Tuning a nanobody against a DUF541 protein

The target is a DUF541 domain-containing protein from Xanthomonadaceae, possibly just one domain of it. The binding site is formed mainly by two helical stretches and their neighboring loops.

Target sequence: MTRALGRGCAALLLALCAPWATAQVNALPSLPHLLVKGDATRDVVPDRFTVSITLSALDMQPEVARERVQANLGALLTALKSGGAIAESIDASTFSVQPEHRYESQKRVYQGIRATRQLQVTFPDAEATRAFLAGLPAGEDVQLAGIEPTFSGEAALRGELKAEAMRQTRETAALLARSYGARLGSLYSVSDVAPSFTYGVQAGHWPSSRGRGVPPPPEGPAVIFDAPDAMDSIQVTGSRITPESLAVGTVTIAEHLYAIFLLAD

Starting nanobody (VHH) sequence: QVQLQESGGGLVQPGGSLRLSCAASGSTSSINIMGWYRQVPGKERELVATILRSDYENFADSARGRFTISRGNAKNTVYLQMNNLKPEDTAVYYCWSFSFSRTISNTWGQGTQVTVSS

Predicted structure:
Amino acid sequence: MTRALGRGCAALLLALCAPWATAQVNALPSLPHLLVKGDATRDVVPDRFTVSITLSALDMQPEVARERVQANLGALLTALKSGGAIAESIDASTFSVQPEHRYESQKRVYQGIRATRQLQVTFPDAEATRAFLAGLPAGEDVQLAGIEPTFSGEAALRGELKAEAMRQTRETAALLARSYGARLGSLYSVSDVAPSFTYGVQAGHWPSSRGRGVPPPPEGPAVIFDAPDAMDSIQVTGSRITPESLAVGTVTIAEHLYAIFLLAD
Amino acid sequence: QVQLQESGGGLVQPGGSLRLSCAASGSTSSINIMGWYRQVPGKERELVATILRSDYENFADSARGRFTISRGNAKNTVYLQMNNLKPEDTAVYYCWSFSFSRTISNTWGQGTQVTVSS
Repeated sequence: MTRALGRGCAALLLALCAPWATAQVNALPSLPHLLVKGDATRDVVPDRFTVSITLSALDMQPEVARERVQANLGALLTALKSGGAIAESIDASTFSVQPEHRYESQKRVYQGIRATRQLQVTFPDAEATRAFLAGLPAGEDVQLAGIEPTFSGEAALRGELKAEAMRQTRETAALLARSYGARLGSLYSVSDVAPSFTYGVQAGHWPSSRGRGVPPPPEGPAVIFDAPDAMDSIQVTGSRITPESLAVGTVTIAEHLYAIFLLAD
Repeated sequence: QVQLQESGGGLVQPGGSLRLSCAASGSTSSINIMGWYRQVPGKERELVATILRSDYENFADSARGRFTISRGNAKNTVYLQMNNLKPEDTAVYYCWSFSFSRTISNTWGQGTQVTVSS
């Protein structure tokens, strides 16, 4: 009787298909469920200031342009360390060389080769940052590209905020289950990235008004939820700070967590 | 063009004090940072202390609390007051300046020997 071998092969093939099912991400369960969001934030006074500086030089000979940028870099590296920059934070790895043209009298006039190097460096406080930047010339060869305030304890604080966000998802799910006369079931999924669904519903934002629109089409990975502050959390990287504003304000550090819990009964 | 002239080095016993002086001449209006580095034989040159045009001071950890840096009335001279000197402070001490003008430049002095020995 060789029919037992056929059953074994079919079971093996079904087992091989199981890994495919686990590759599916952000799928809604077919069972009754809750989708909940945890949000935790903290405003902190920044204690680190990452400065971006652009070094450039223009010359008809590419090698001369490169040598001027390299010489300026060498001098600047010594000055940064001497000016109180955190030495291990210095990053000058980005370099480019491009031809430059100028339109004059209806003609494109070749200006030479512009060599450019981007440099990032971190200062330990606003006073050190301001003191160093006050001496930078306003010119072509050395330009301040930006200042980004940060917090040295960010990693530890993000851990604390993530734990708080996790607690919020459990508490909210339990409250919702009780409020609707249900028992909270098992965790189906958790992510720090908003789930994307075929029906276009995202964690943390439930369409509250059908008058606002047609049901979103199933397009690609996302219909983005509109949280009250969702766009704010996305735009936190767009803030520009000048040397004059370094001593003002706080930065907001935020963690978001999305969880799907099954309902029981 | 900036020229730097150091003075004040010498031999001192442990726990003693020295005051180093650096006078800048030439295009001194473009100087943004002045200060002191030191070099122990066989090692890289290392920061000791600097003072920026804004009077912001920066110290290496080994110097903090024992050394002070100051600027003369003309602002073209800087002083390094070294107190409670230790044998590990033995080095050649270099004055250094950093200038922004049409170009970025560094200038080094010739160095002055400081020896701390019992």

At the start, the binder's CDR3 lies along the target helix running from N72 to G83 and reaches the loop around P137. Framework and CDR2 residues surround target S82, while CDR1 and CDR2 meet the helix carrying target A131 and F132. Every structure here is modeled, so read each effect on binding as a prediction rather than a measurement. Each candidate is made from the best design so far, the incumbent, and compared with it.

1. Binder Y56 rests against target E127, A128 and A131, binder S105 grazes target A75, and binder N106 hydrogen-bonds to that alanine's backbone. What do Y56->N, S105->G and N106->Y do together? Result: The candidate is predicted to bind far worse and is dropped. It has no reliable modeled placement, so contacts cannot explain the loss or single out one mutation.

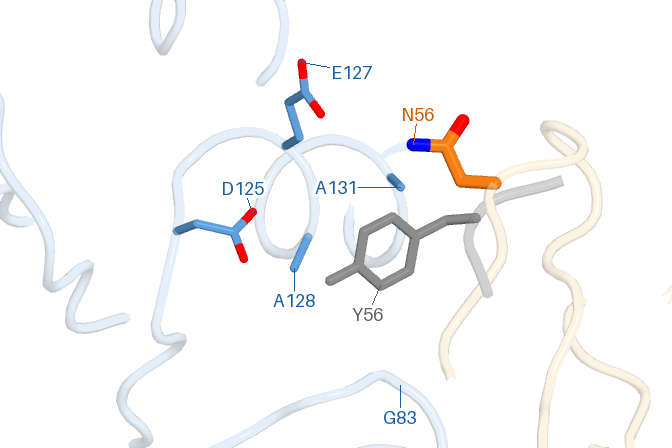
Y56->N is shown near target E127, A128 and A131, with the old side chain gray, the new one orange and target residues blue. These views use one predicted model apiece and draw its polar contacts as dashes; the text goes by what most predictions agree on, which may be fewer bonds.

2. In CDR3, binder F100 nestles among target L76, G135, L136 and P137. How does F100->Y, which adds a hydroxyl, fare? Result: The prediction is essentially level, and the incumbent stays. Of those partners the tyrosine keeps only P137, and binder F98 loses target L76. The thinner packing does not explain the tie.

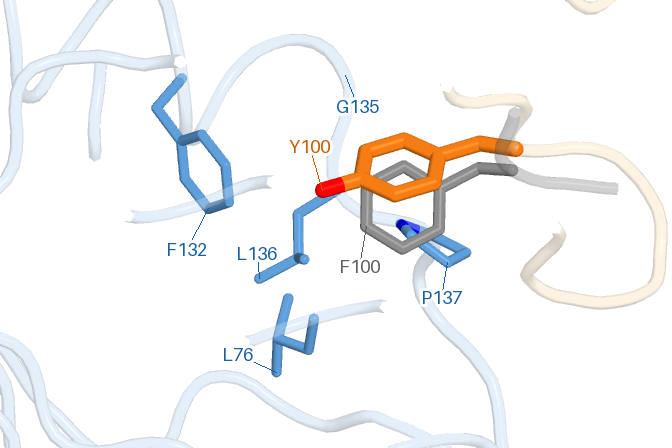
F100->Y is shown with target L76, G135, L136 and P137.

3. Binder N32, in CDR1, only brushes target G135. What follows from N32->Y? Result: It is predicted to destabilize the complex and is discarded. The tyrosine hydrogen-bonds to the backbone of target F132 and lies against F132 and G135, but binder F100 loses its contact with G135. The large ring may crowd a neighbor at this edge of the site.

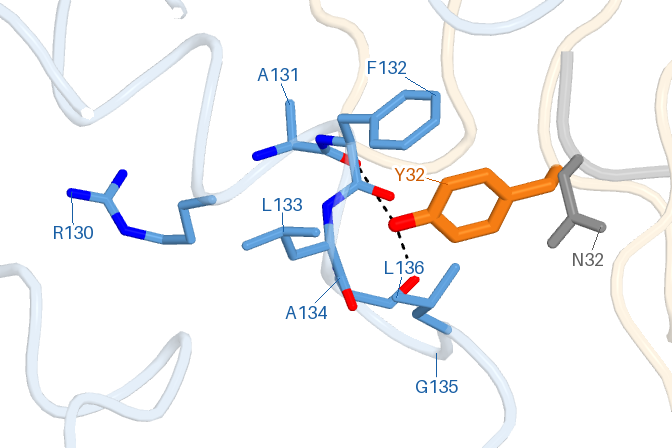
N32->Y is shown with target A131, F132 and G135.

4. What if the same binder asparagine, in glancing contact with target G135, undergoes N32->H? Result: This candidate comes out ahead in the prediction and becomes the incumbent. H32 hydrogen-bonds to the backbone of target A131 and F132. Helix ends often expose backbone carbonyls, and a compact polar ring probably reaches them without tyrosine's bulk.

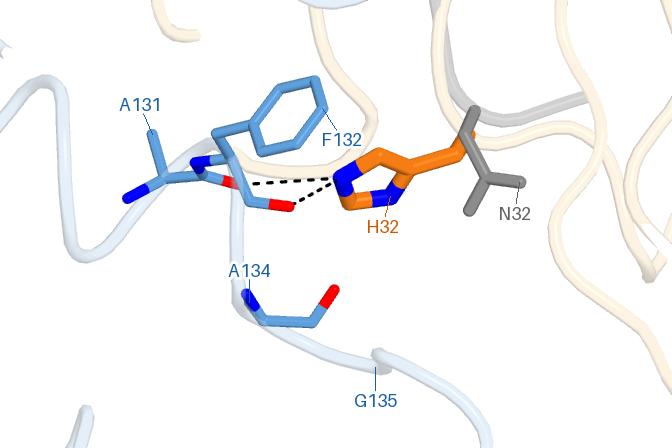
N32->H is shown beside target A131, F132, A134 and G135.

5. In CDR2, binder L52 leans on target A131 and F132. Does L52->Y change the picture? Result: Predicted binding is about the same, so leucine stays. The tyrosine keeps both partners, touches target G83 and hydrogen-bonds to its backbone. Meanwhile binder I33 loses target A79 and F132, so gains and losses may cancel.

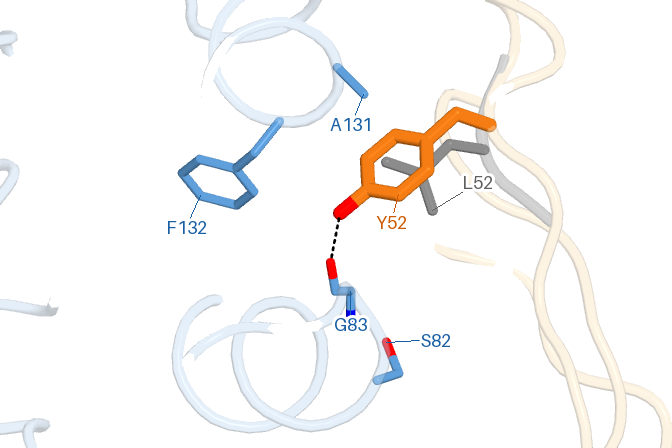
L52->Y is shown with target G83, A131 and F132.

6. How does L52->H compare, replacing the same leucine beside target A131 and F132? Result: The candidate ties in the prediction and is not kept. Histidine holds those contacts and adds target G83, while binder I33 parts from target A79. This again looks like an even trade.

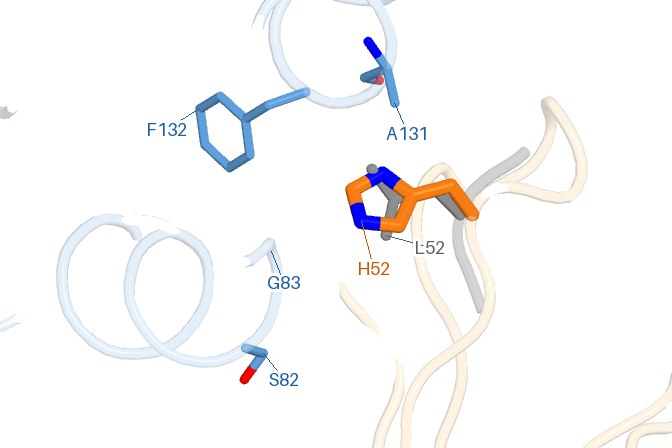
L52->H is shown near target G83, A131 and F132.

7. In the incumbent's CDR3, I104 contacts target N72, A75, L76 and V142. What comes of moving the side chain's branch point with I104->L? Result: The mutation is predicted to stabilize the complex and is carried forward. Leucine gives up A75, keeps the other partners and hydrogen-bonds through its own backbone to target N72. Binder H32 also gains contact with target A134. Branching farther from the main chain may let the loop settle into that hydrogen bond.

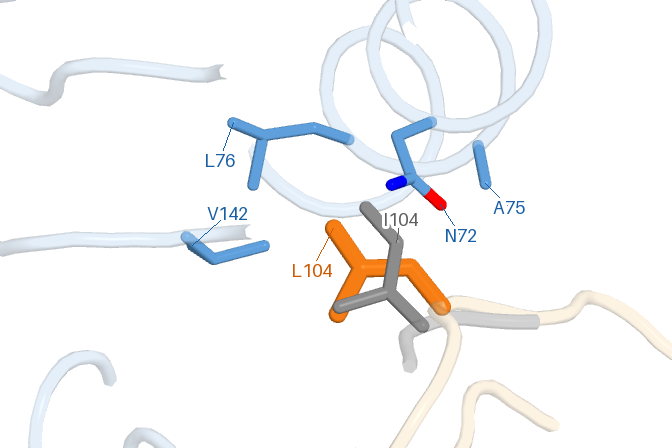
I104->L is shown among target N72, A75, L76 and V142.

8. Binder S54 skims target A131, binder Y56 covers target E127, A128 and A131, and binder N106 sits against target A75. What happens with S54->R, Y56->W and N106->K? Result: The candidate comes out far behind in the prediction, and the incumbent stands. In CDR2, R54 forms a salt bridge with target E127, and W56 extends its coverage to target G83 and G84. In CDR3, K106 trades target A75 for a hydrogen bond to target T78. These mostly favorable-looking contacts do not account for the loss, and no mutation can be blamed alone.

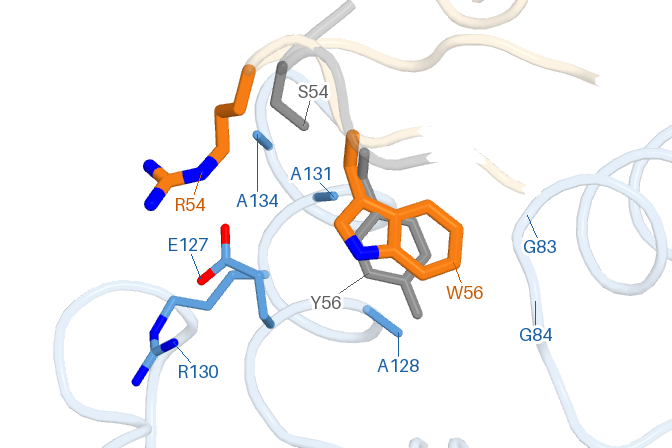
Y56->W and S54->R are shown with target G83, G84, E127, A128 and A131.

9. Binder T103, in CDR3, lies just within reach of target N72. Does exchanging its hydroxyl for a methyl through T103->V matter? Result: Predicted binding hardly moves, and threonine remains. Valine is equally peripheral, which probably explains the indifference. Elsewhere, binder N106 gains target T78 and binder H32 loses its hold on target A134.

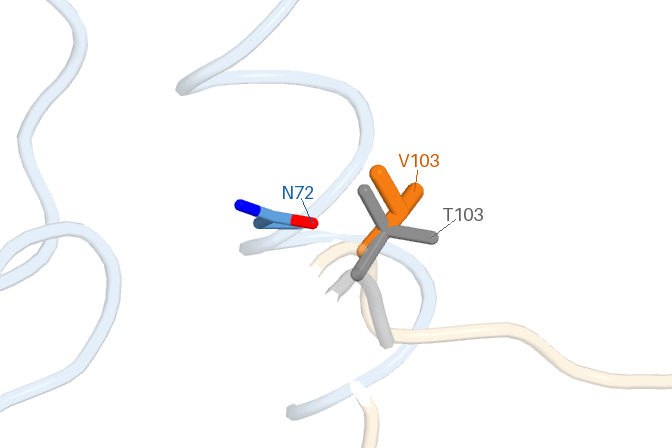
T103->V is shown beside target N72.

10. Binder L52 touches target A131 and F132, its CDR2 neighbor E57 has no lasting target contact, and binder T103 grazes target N72. What do L52->Y, E57->T and T103->P do in combination? Result: The candidate is predicted to bind better, and all three mutations enter the incumbent. Y52 again adds a hydrogen bond to the backbone of target G83, while T57 and P103 remain peripheral. New hydrogen bonds link binder Y56 to target D125 and binder N106 to the backbone of target A75, although binder H32 and I33 lose target A134 and F132, respectively. L52->Y alone is neutral in an earlier background, so the gain may involve proline stiffening CDR3 or the removal of a charge, but neither is tested separately.

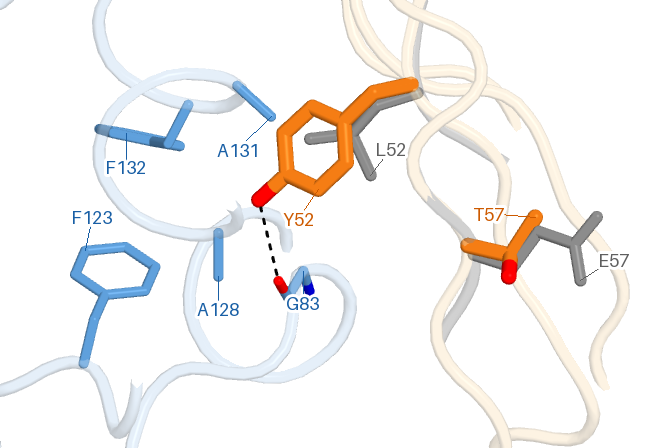
L52->Y and E57->T are shown with target G83, A128, A131 and F132.

11. Binder I33 meets target A79, and binder F100 lies against target F132 and G135 through P137. Binder L104 contacts target N72, L76 and V142, with its backbone bonded to N72. How do I33->L, F100->Y and L104->K fare? Result: Together they are predicted to destabilize the complex, and none is kept. L33 shifts to target S82, Y100 exchanges target F132 for L76, and K104 makes no persistent contact. Binder R102 gains a hydrogen bond to target N72, but binder H32 and N58 lose theirs to target A131 and S82. Lysine plausibly suits the nonpolar patch poorly, though its effect is not isolated.

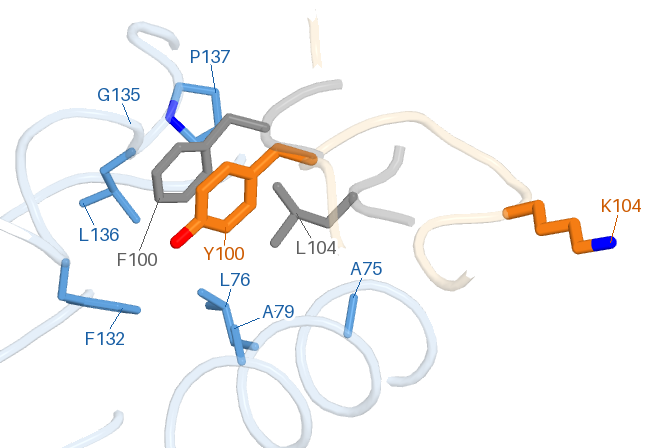
F100->Y and L104->K are shown with target A75, L76, F132 and P137.

12. What does L104->A do, shortening the binder side chain that touches target N72, L76 and V142? Result: The prediction is about unchanged, and leucine stays. Alanine loses the packing but preserves the backbone hydrogen bond to target N72, while binder F100 picks up target L76. That bond may matter more than side-chain size, with neighbors perhaps compensating.

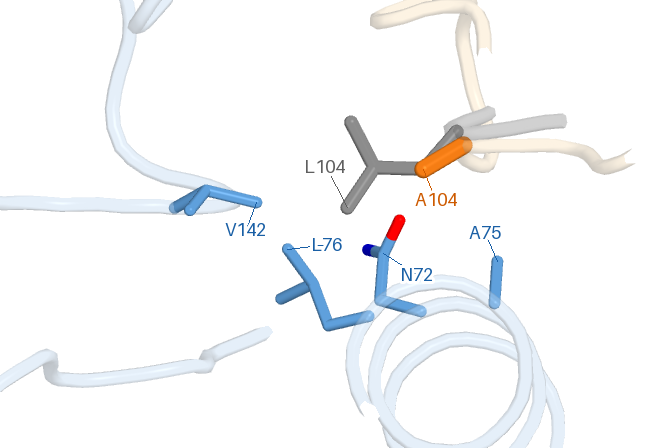
L104->A is shown among target N72, A75, L76 and V142.

13. Binder N106, in CDR3, touches target A75 and T78 and hydrogen-bonds to the A75 backbone. What is the effect of N106->H? Result: The two designs are roughly even in predicted binding, so asparagine is retained. Histidine merely brushes target T78, which suggests that the asparagine's contacts contribute little on balance.

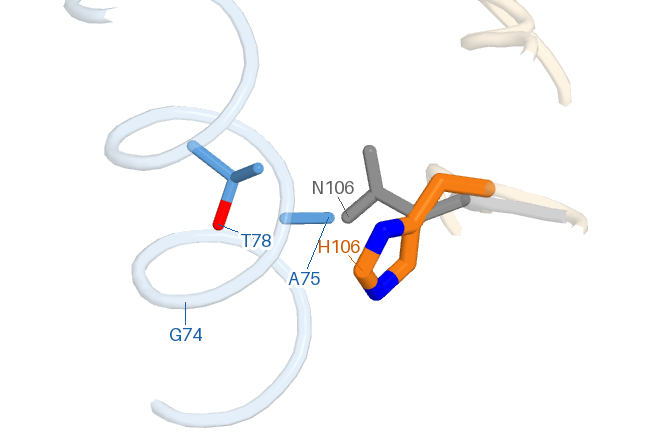
N106->H is shown near target G74, A75 and T78.

14. Binder T50, in CDR2, hydrogen-bonds to the backbone of target S82. In CDR3, F98 covers target A75, L76 and A79, and S105 skims A75. What follows from T50->P, F98->G and S105->D? Result: The candidate is predicted to bind far worse and is set aside. P50 still touches target S82 but lacks the hydrogen bond, G98 loses the helix contacts, and D105 stays marginal. Binder N58 also loses its bond to target S82 and its contact with G83. Both the missing ring and the broken bonds are plausible causes, and their effects cannot be separated.

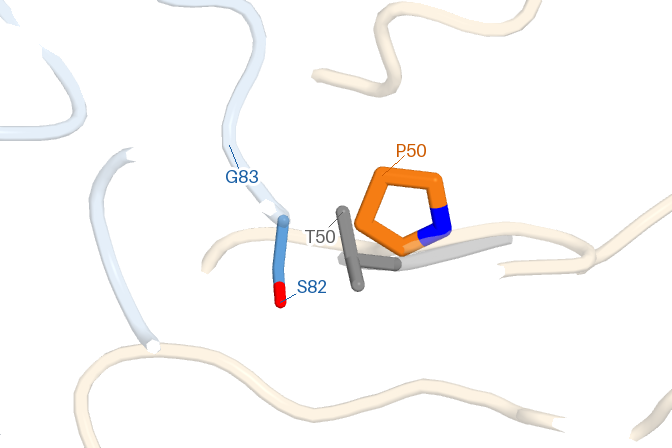
T50->P is shown beside target S82 and G83.

The best design is candidate 10, which carries N32->H, L52->Y, E57->T, T103->P and I104->L. It is predicted to bind far better than the start, with a confidently modeled interface.

Final sequence: QVQLQESGGGLVQPGGSLRLSCAASGSTSSIHIMGWYRQVPGKERELVATIYRSDYTNFADSARGRFTISRGNAKNTVYLQMNNLKPEDTAVYYCWSFSFSRPLSNTWGQGTQVTVSS

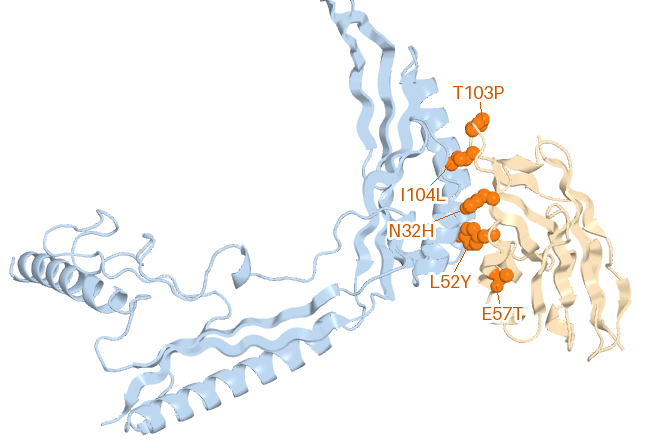
The whole final complex is shown with the target pale blue, the binder pale orange and the side chains that differ from the start as orange spheres.

For this target, the predictions favor aromatic cover over small and nonpolar residues, combined with hydrogen bonds to exposed backbone. Binder W96 and F98 cover the helix around target A79, binder F100 meets target F132 and the following loop, and binder Y52 and Y56 lie over target A131. Binder Y37, T50 and N58 supply polar groups around target S82. Most of these roles are inferred from contacts alone.

The clearest single-mutation preferences are histidine at binder position 32 and leucine over isoleucine at 104, where alanine also serves and keeps the backbone bond to target N72. Binder positions 52, 100, 103 and 106 tolerate the single substitutions tried. The predictions disfavor tyrosine at 32 and the combinations that replace Y56 and N106 together, put lysine at 104, or remove T50 and F98. Added contacts, even a salt bridge, do not ensure better predicted binding.